A leucine in a loop of this archaeal general stress protein lies against several side chains of the starting nanobody, with an exposed strand edge alongside it. Both the structures and the changes in binding described here are computed predictions, not observations.

The target sequence is: MKMKELTSIDDLKELYNQPVVVIFKHSTRCPISAAAAREVAALEEDLPKGIILTRVLVIEQRDVSLKIADDLLVKHESPQVIVLKDGKVVYSASHYEIKKEAIKAHL

The starting nanobody, numbered sequentially along its chain, is: EVQLVESGGGLVQAGGSLRLFCAASGFTLRNSNIAWLRQAPGKRREWVALITATDSTSYADSVKDRFTISRDNAKNTVSLQMNSLKPEDTAIYFCARQEGPGRFLWGQGTQVTVSS

Here is the predicted structure of the unmutated complex.
Amino acid sequence: MKMKELTSIDDLKELYNQPVVVIFKHSTRCPISAAAAREVAALEEDLPKGIILTRVLVIEQRDVSLKIADDLLVKHESPQVIVLKDGKVVYSASHYEIKKEAIKAHL
Amino acid sequence: EVQLVESGGGLVQAGGSLRLFCAASGFTLRNSNIAWLRQAPGKRREWVALITATDSTSYADSVKDRFTISRDNAKNTVSLQMNSLKPEDTAIYFCARQEGPGRFLWGQGTQVTVSS
């Protein structure tokens, strides 16, 4: 299963309708985001069925990244992971707090 | 009728503390995501803190380690404990319940004024 890139605001409506979604906000210019990306890659390797894992590049797709923060009333940060169930935030973590097991605990 | 009502605002000296409350009527907060936001004069509304339905919490960097969000299901409230207050914390504080992506129920706000 491969992590899907979010490149358009139009994709968010369908995404929010999914039962369980993990959104990973990533910066390609940040060492902290590289560490977070390794945690997310490890999560992807044993992700349960029915869970959608997506990524938005916060510099290249800034409008998508900011729209997510506005839609969910969460802080706009990078790196950041947001877990949604039925369109509602159940967990978020940023920076060094992004850990595979912490994310899994909210799936 | 479904409402959120903030209370606990007021005037306080810098370094002091206040506790804000967000009370729900017409529904329960038991399984709700509740955020606190604030708006200072002439500034954009700023996200402050979030408590999810599963009691996961997060905070803006500017308030981390000073503010604590918590839920009391027996009283049907969410509170924001604000310690070590600074003049920069002066704002109208709002609570909001997430109804869905981009959809929120807002309270009318409570004024917090921090004097030096």

That leucine is the target's Leu73, covered by the binder's Leu37, Trp47, Phe104 and Trp106. CDR1 and CDR2 hydrogen-bond to the target's strand at Val89 and Val90, and the binder's Asp61 forms a salt bridge with the target's Lys75. Each variant is compared with the parent sequence, meaning the best design so far.

The first variant has alanine in place of CDR3 Gly100, which grazes the target's Asp71. Its predicted binding surpasses the parent's, and the mutation is kept. Alanine makes no more contact than glycine, so the benefit may come from a less flexible loop.

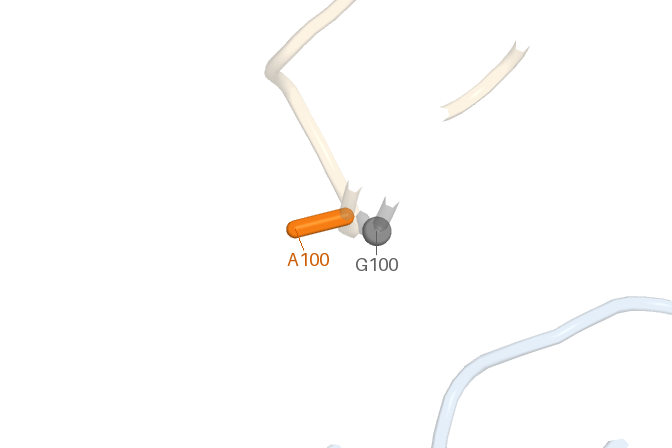
Alanine in place of Gly100, with the old side chain gray, the new one orange and target residues blue, though none is close enough to draw here. Dashes in these pictures mark polar contacts in a single prediction; the discussion ignores those that don't recur across predictions.

Next come arginine in place of CDR1 Asn33, which bonds to the target's Val89 backbone, and aspartate in place of CDR2 Thr52, which brushes Val89 and Val90. The predicted result is impaired binding. Arg33 reaches the backbone of the target's Leu72 and Leu73 instead, Asp52 finds no steady partner, and the binder's Trp47 loses its bond to Leu73. The charged pair seems to loosen the hold on the strand.

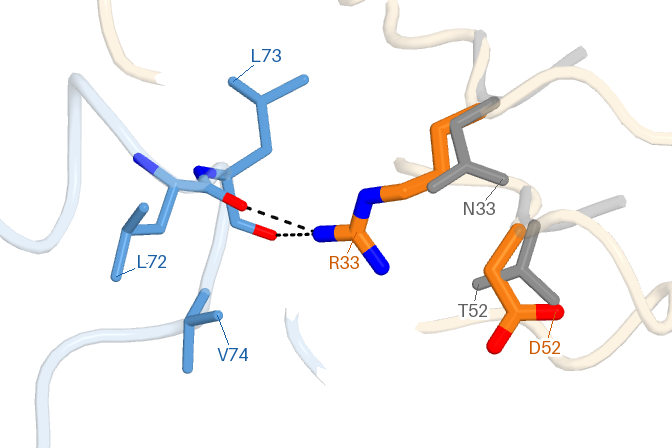
Arginine in place of Asn33 and aspartate in place of Thr52, with the old binder laid onto the new pose near the target's Leu72, Leu73 and Val74.

Another variant puts glycine in place of Thr52 and threonine in place of Ser58, CDR2 residues that lightly touch the target's valines and Ser92, respectively. Engagement likely fades sharply. No reliable pose emerges, so contacts cannot explain the loss.

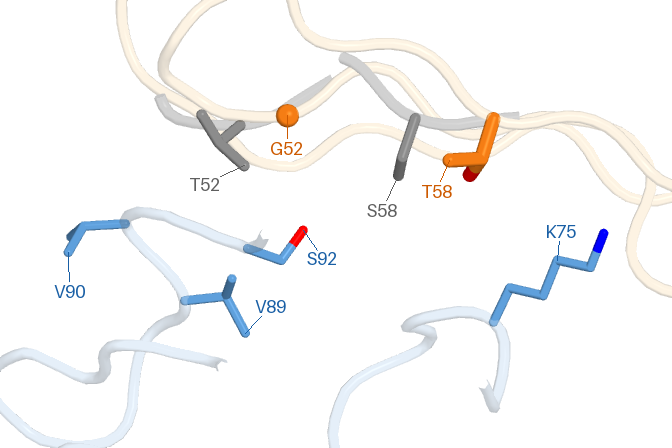
Glycine in place of Thr52 and threonine in place of Ser58, near the target's Val89, Val90 and Ser92.

In CDR3, Gln98 bonds to the target's Asp71 backbone and rests on Leu72, while Pro101 lies against Tyr16, Leu72 and Gly87. With phenylalanine in place of Gln98 and tyrosine in place of Pro101, the binder is predicted to grip far worse. Its position becomes uncertain; perhaps there is no room for two aromatic rings.

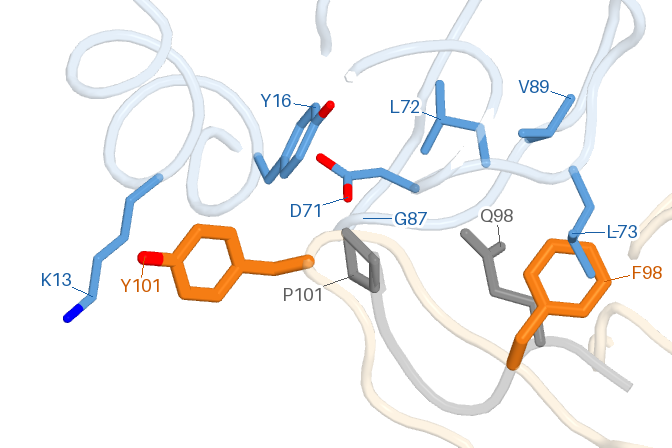
Phenylalanine in place of Gln98 and tyrosine in place of Pro101, near the target's Tyr16, Asp71, Leu72 and Gly87.

Now take alanine in place of Asn33 and aspartate in place of CDR2 Thr54, residues bonded to the target's backbone at Val89 and Val90, respectively. Computed binding rises greatly, and this becomes the parent. Ala33 hardly touches Val89, but Asp54 pairs backbone to backbone with Val90 and hydrogen-bonds to the target's His106. The binder's Thr52 also bonds to Val90 and meets Tyr91. CDR2 appears to seat more closely on the strand, though neither mutation can be credited alone.

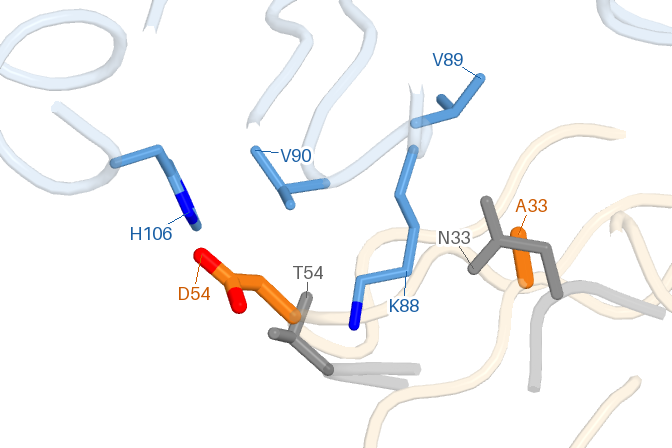
Alanine in place of Asn33 and aspartate in place of Thr54, beside the target's Val89, Val90 and His106.

The next variant has asparagine in place of Ser58, which skims the target's Ser92, and alanine in place of CDR3 Phe104, which covers Asp71, Leu72 and Leu73. It is expected to bind more tightly, and both mutations carry forward. Asn58 bonds to the Ser92 backbone, while Ala104 only grazes Leu73. The added bond may outweigh the lost packing, or the ring may have hindered the fit.

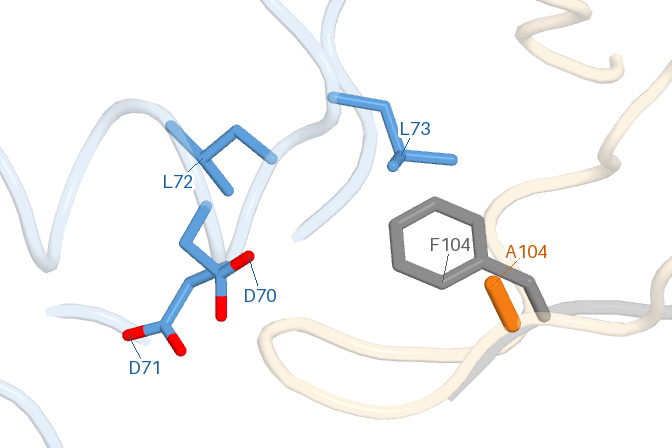
Alanine in place of Phe104, opposite the target's Asp71, Leu72 and Leu73.

Then come leucine in place of Gln98, now bonded to the target's backbone at Gly87 and Val89, and arginine in place of CDR3 Gly102, whose backbone pairs with Asp71. Predicted binding trails far behind the parent's, with no dependable pose. Leucine cannot make glutamine's side-chain hydrogen bonds, which may be part of the cause.

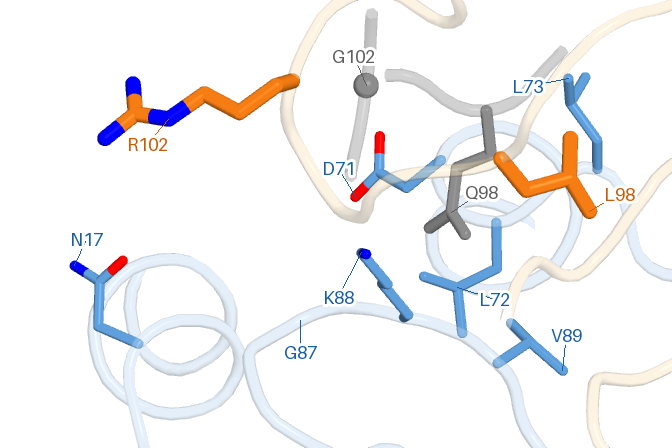
Leucine in place of Gln98 and arginine in place of Gly102, near the target's Asp71, Gly87 and Val89.

The binder next receives methionine in place of CDR2 Ser56, which rests on the target's Tyr91, and glutamine in place of Pro101, still against Tyr16, Leu72 and Gly87. A large impairment is predicted. Met56 stays on Tyr91, and Gln101 trades proline's packing for a bond to the target's Asn17. The binder's Asn58 and Gly102 both lose their hydrogen bonds, suggesting a disturbance across both loops.

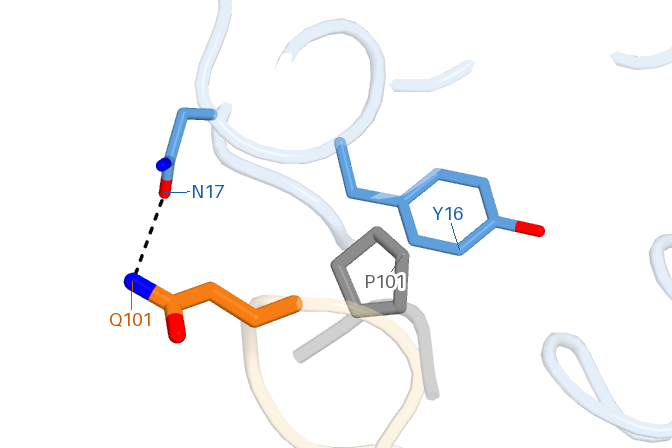
Glutamine in place of Pro101, with the old binder laid onto the new pose beside the target's Tyr16 and Asn17.

CDR2 Ala53 pairs with the target's Val89 backbone and leans on Val90. With glycine in place of Ala53, engagement likely weakens. The backbone bond survives but the Val90 contact goes, so the methyl group probably helps by packing or by steadying the turn.

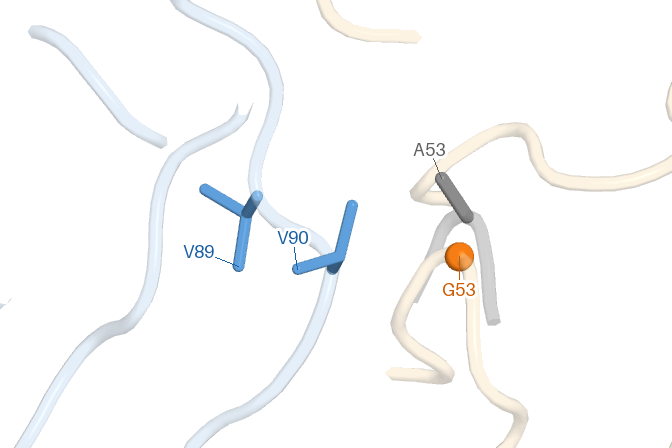
Glycine in place of Ala53, beside the target's Val89 and Val90.

CDR1 Asn31 just reaches the target's Lys88, while Asp54 sits on Val90 and bonds to His106. With glutamine in place of Asn31 and tryptophan in place of Asp54, the modelled grip is about the same, and the parent stays. Gln31 remains peripheral. Trp54 spreads over the target's Lys85, Val90 and His106, perhaps making up for the lost hydrogen bond.

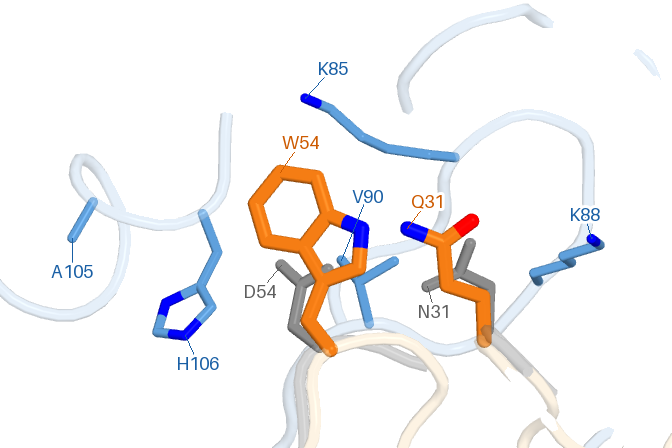
Glutamine in place of Asn31 and tryptophan in place of Asp54, near the target's Lys85, Lys88, Val90 and His106.

Leucine in place of Asn58 changes the residue bonded to the target's Ser92 backbone. Predicted binding goes down. Leucine is similar in size and still touches Ser92 but cannot form that bond, which argues that the amide matters here.

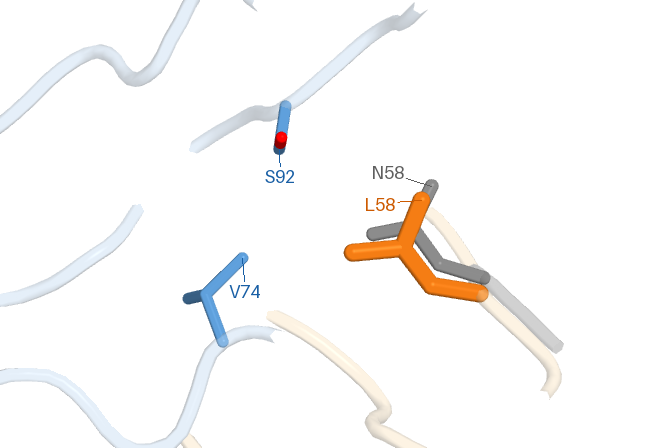
Leucine in place of Asn58, near the target's Val74 and Ser92.

Another variant has glycine in place of CDR2 Leu50, which brushes the target's Leu73, Val74 and Val89, and glycine in place of CDR3 Arg97, which has no steady target contact. It is expected to bind far less tightly. Gly50 loses contact, Gly97 grazes Leu73, and the binder's Trp47 and Thr52 lose their bonds to the target's backbone. The removed side chains may support the binding surface.

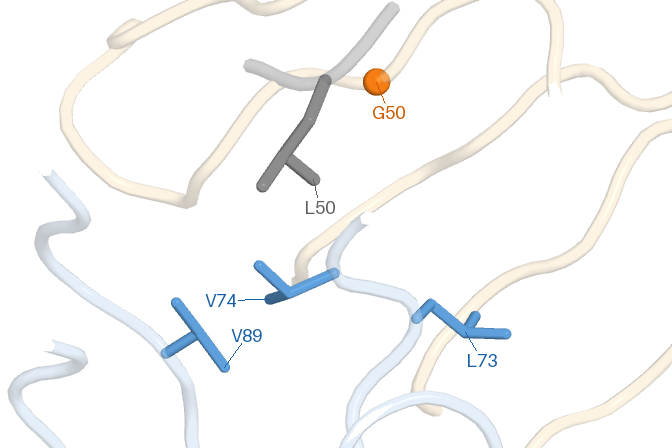
Glycine in place of Leu50, near the target's Leu73, Val74 and Val89.

Next are valine in place of CDR1 Ile34, which makes no steady target contact, and valine in place of Gly102, paired with the target's Asp71. Predicted binding exceeds the parent's, and both are kept. Neither valine holds the target, and the Asp71 bond is gone. However, the binder's Ala35 gains contact with Leu73, and Gln98 with Leu73 and Lys88, while Pro101 leaves Leu72 and Gly87. The gain presumably comes indirectly, from the loops resettling.

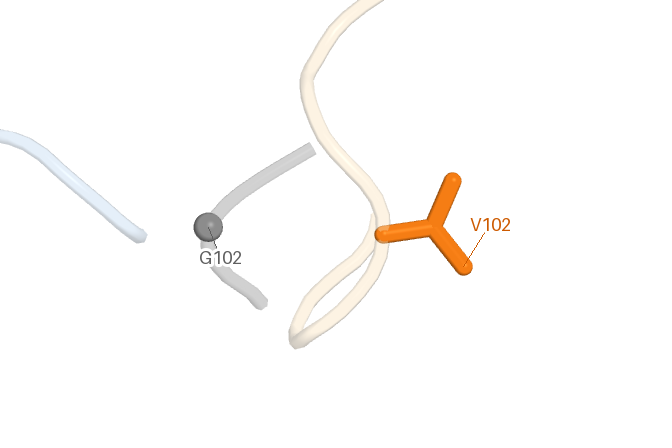
Valine in place of Gly102, with the old binder laid onto the new pose and no target residue close enough to draw.

With leucine in place of Ala33, which skims the target's Val89, and serine in place of Asp54, which holds Val90 and His106, a severe impairment is predicted. No trustworthy pose remains. Leucine may crowd the strand, although the serine could contribute too.

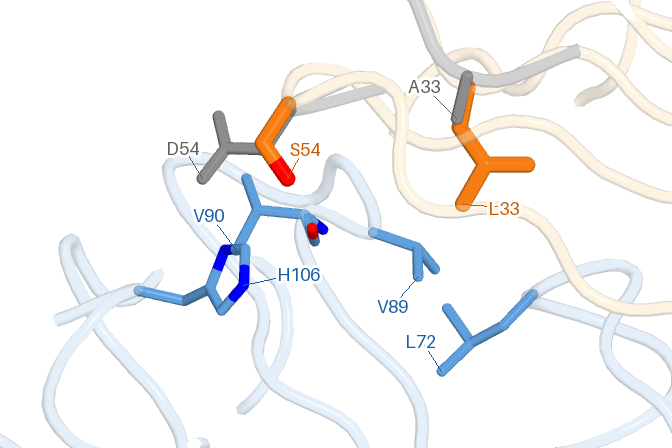
Leucine in place of Ala33 and serine in place of Asp54, laid onto the earlier pose near the target's Leu72, Val89, Val90 and His106.

Thr52 rests on the target's Val89 and Val90 and bonds to the latter's backbone, while Gln98 bridges the Leu73 loop and the strand. With tryptophan in place of Thr52 and threonine in place of Gln98, engagement likely falls steeply. The pose is again unresolved; tryptophan may be too bulky, or threonine too short to reach the backbone.

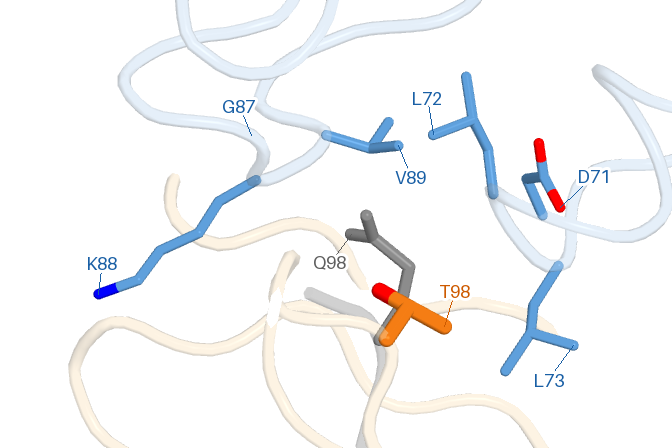
Threonine in place of Gln98, laid onto the earlier pose near the target's Leu72, Leu73, Gly87 and Val89.

Given aspartate in place of Asn31, at the fringe of the target's Lys88, and phenylalanine in place of Asp54, on Val90 and His106, the binder is predicted to grip far worse. Asp31 still only grazes Lys88. Phe54 meets the target's Lys85 and Val90 but misses His106, and the binder's Gln98 and Glu99 lose Lys88. Since tryptophan was tolerated, bulk alone is an unlikely explanation.

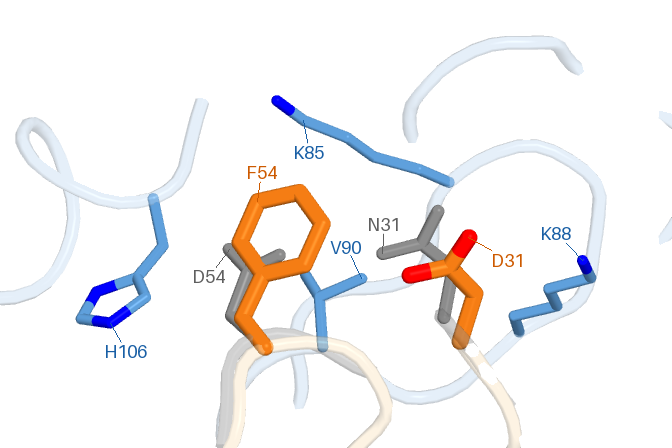
Aspartate in place of Asn31 and phenylalanine in place of Asp54, near the target's Lys85, Lys88, Val90 and His106.

Glutamine in place of Asp54 changes that same Val90 and His106 contact on its own. Computed binding is flat, and the parent stays. Gln54 lies against both target residues without the hydrogen bond, so neither that bond nor the negative charge seems essential.

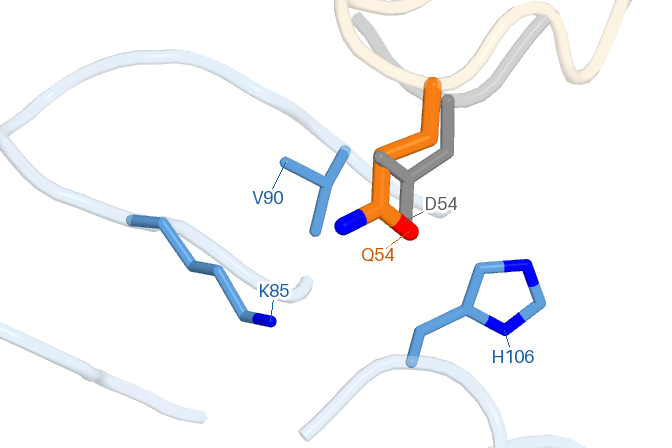
Glutamine in place of Asp54, beside the target's Lys85, Val90 and His106.

The best design carries Ala33, Val34, Asp54, Asn58, Ala100, Val102 and Ala104. It has a confidently modelled interface and is predicted to bind far better than the starting nanobody.

Its sequence is: EVQLVESGGGLVQAGGSLRLFCAASGFTLRNSAVAWLRQAPGKRREWVALITADDSTNYADSVKDRFTISRDNAKNTVSLQMNSLKPEDTAIYFCARQEAPVRALWGQGTQVTVSS

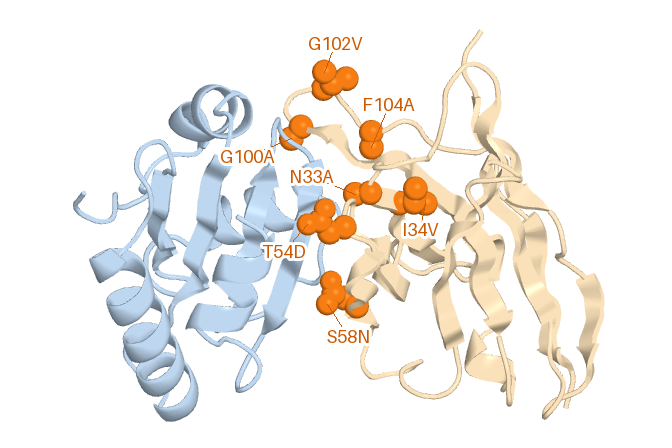
The final complex, with the target pale blue, the binder pale orange and side chains that differ from the start shown as orange spheres.

The predictions favor a binder that hydrogen-bonds to the target's exposed backbone from Gly87 to Ser92 while covering Leu73. On the binder, that means compact Thr52 and Ala53 against the valines, an amide at 58 for Ser92, and Gln98 reaching Gly87 and Val89. Position 54 accepts varied side chains, and those that fare well touch both Val90 and His106. The binder's Ala35, Trp47 and Trp106 supply nonpolar cover for the target's Leu73 loop, Asp61 pairs with Lys75, and Ala100 and Pro101 rest on Tyr16.

The models disfavor glycine at binder position 53 and leucine at 58. Evidence from paired mutations only also argues against bulk at 33, replacing Thr52, Gln98 or Pro101, and stripping Leu50 and Arg97 to glycine.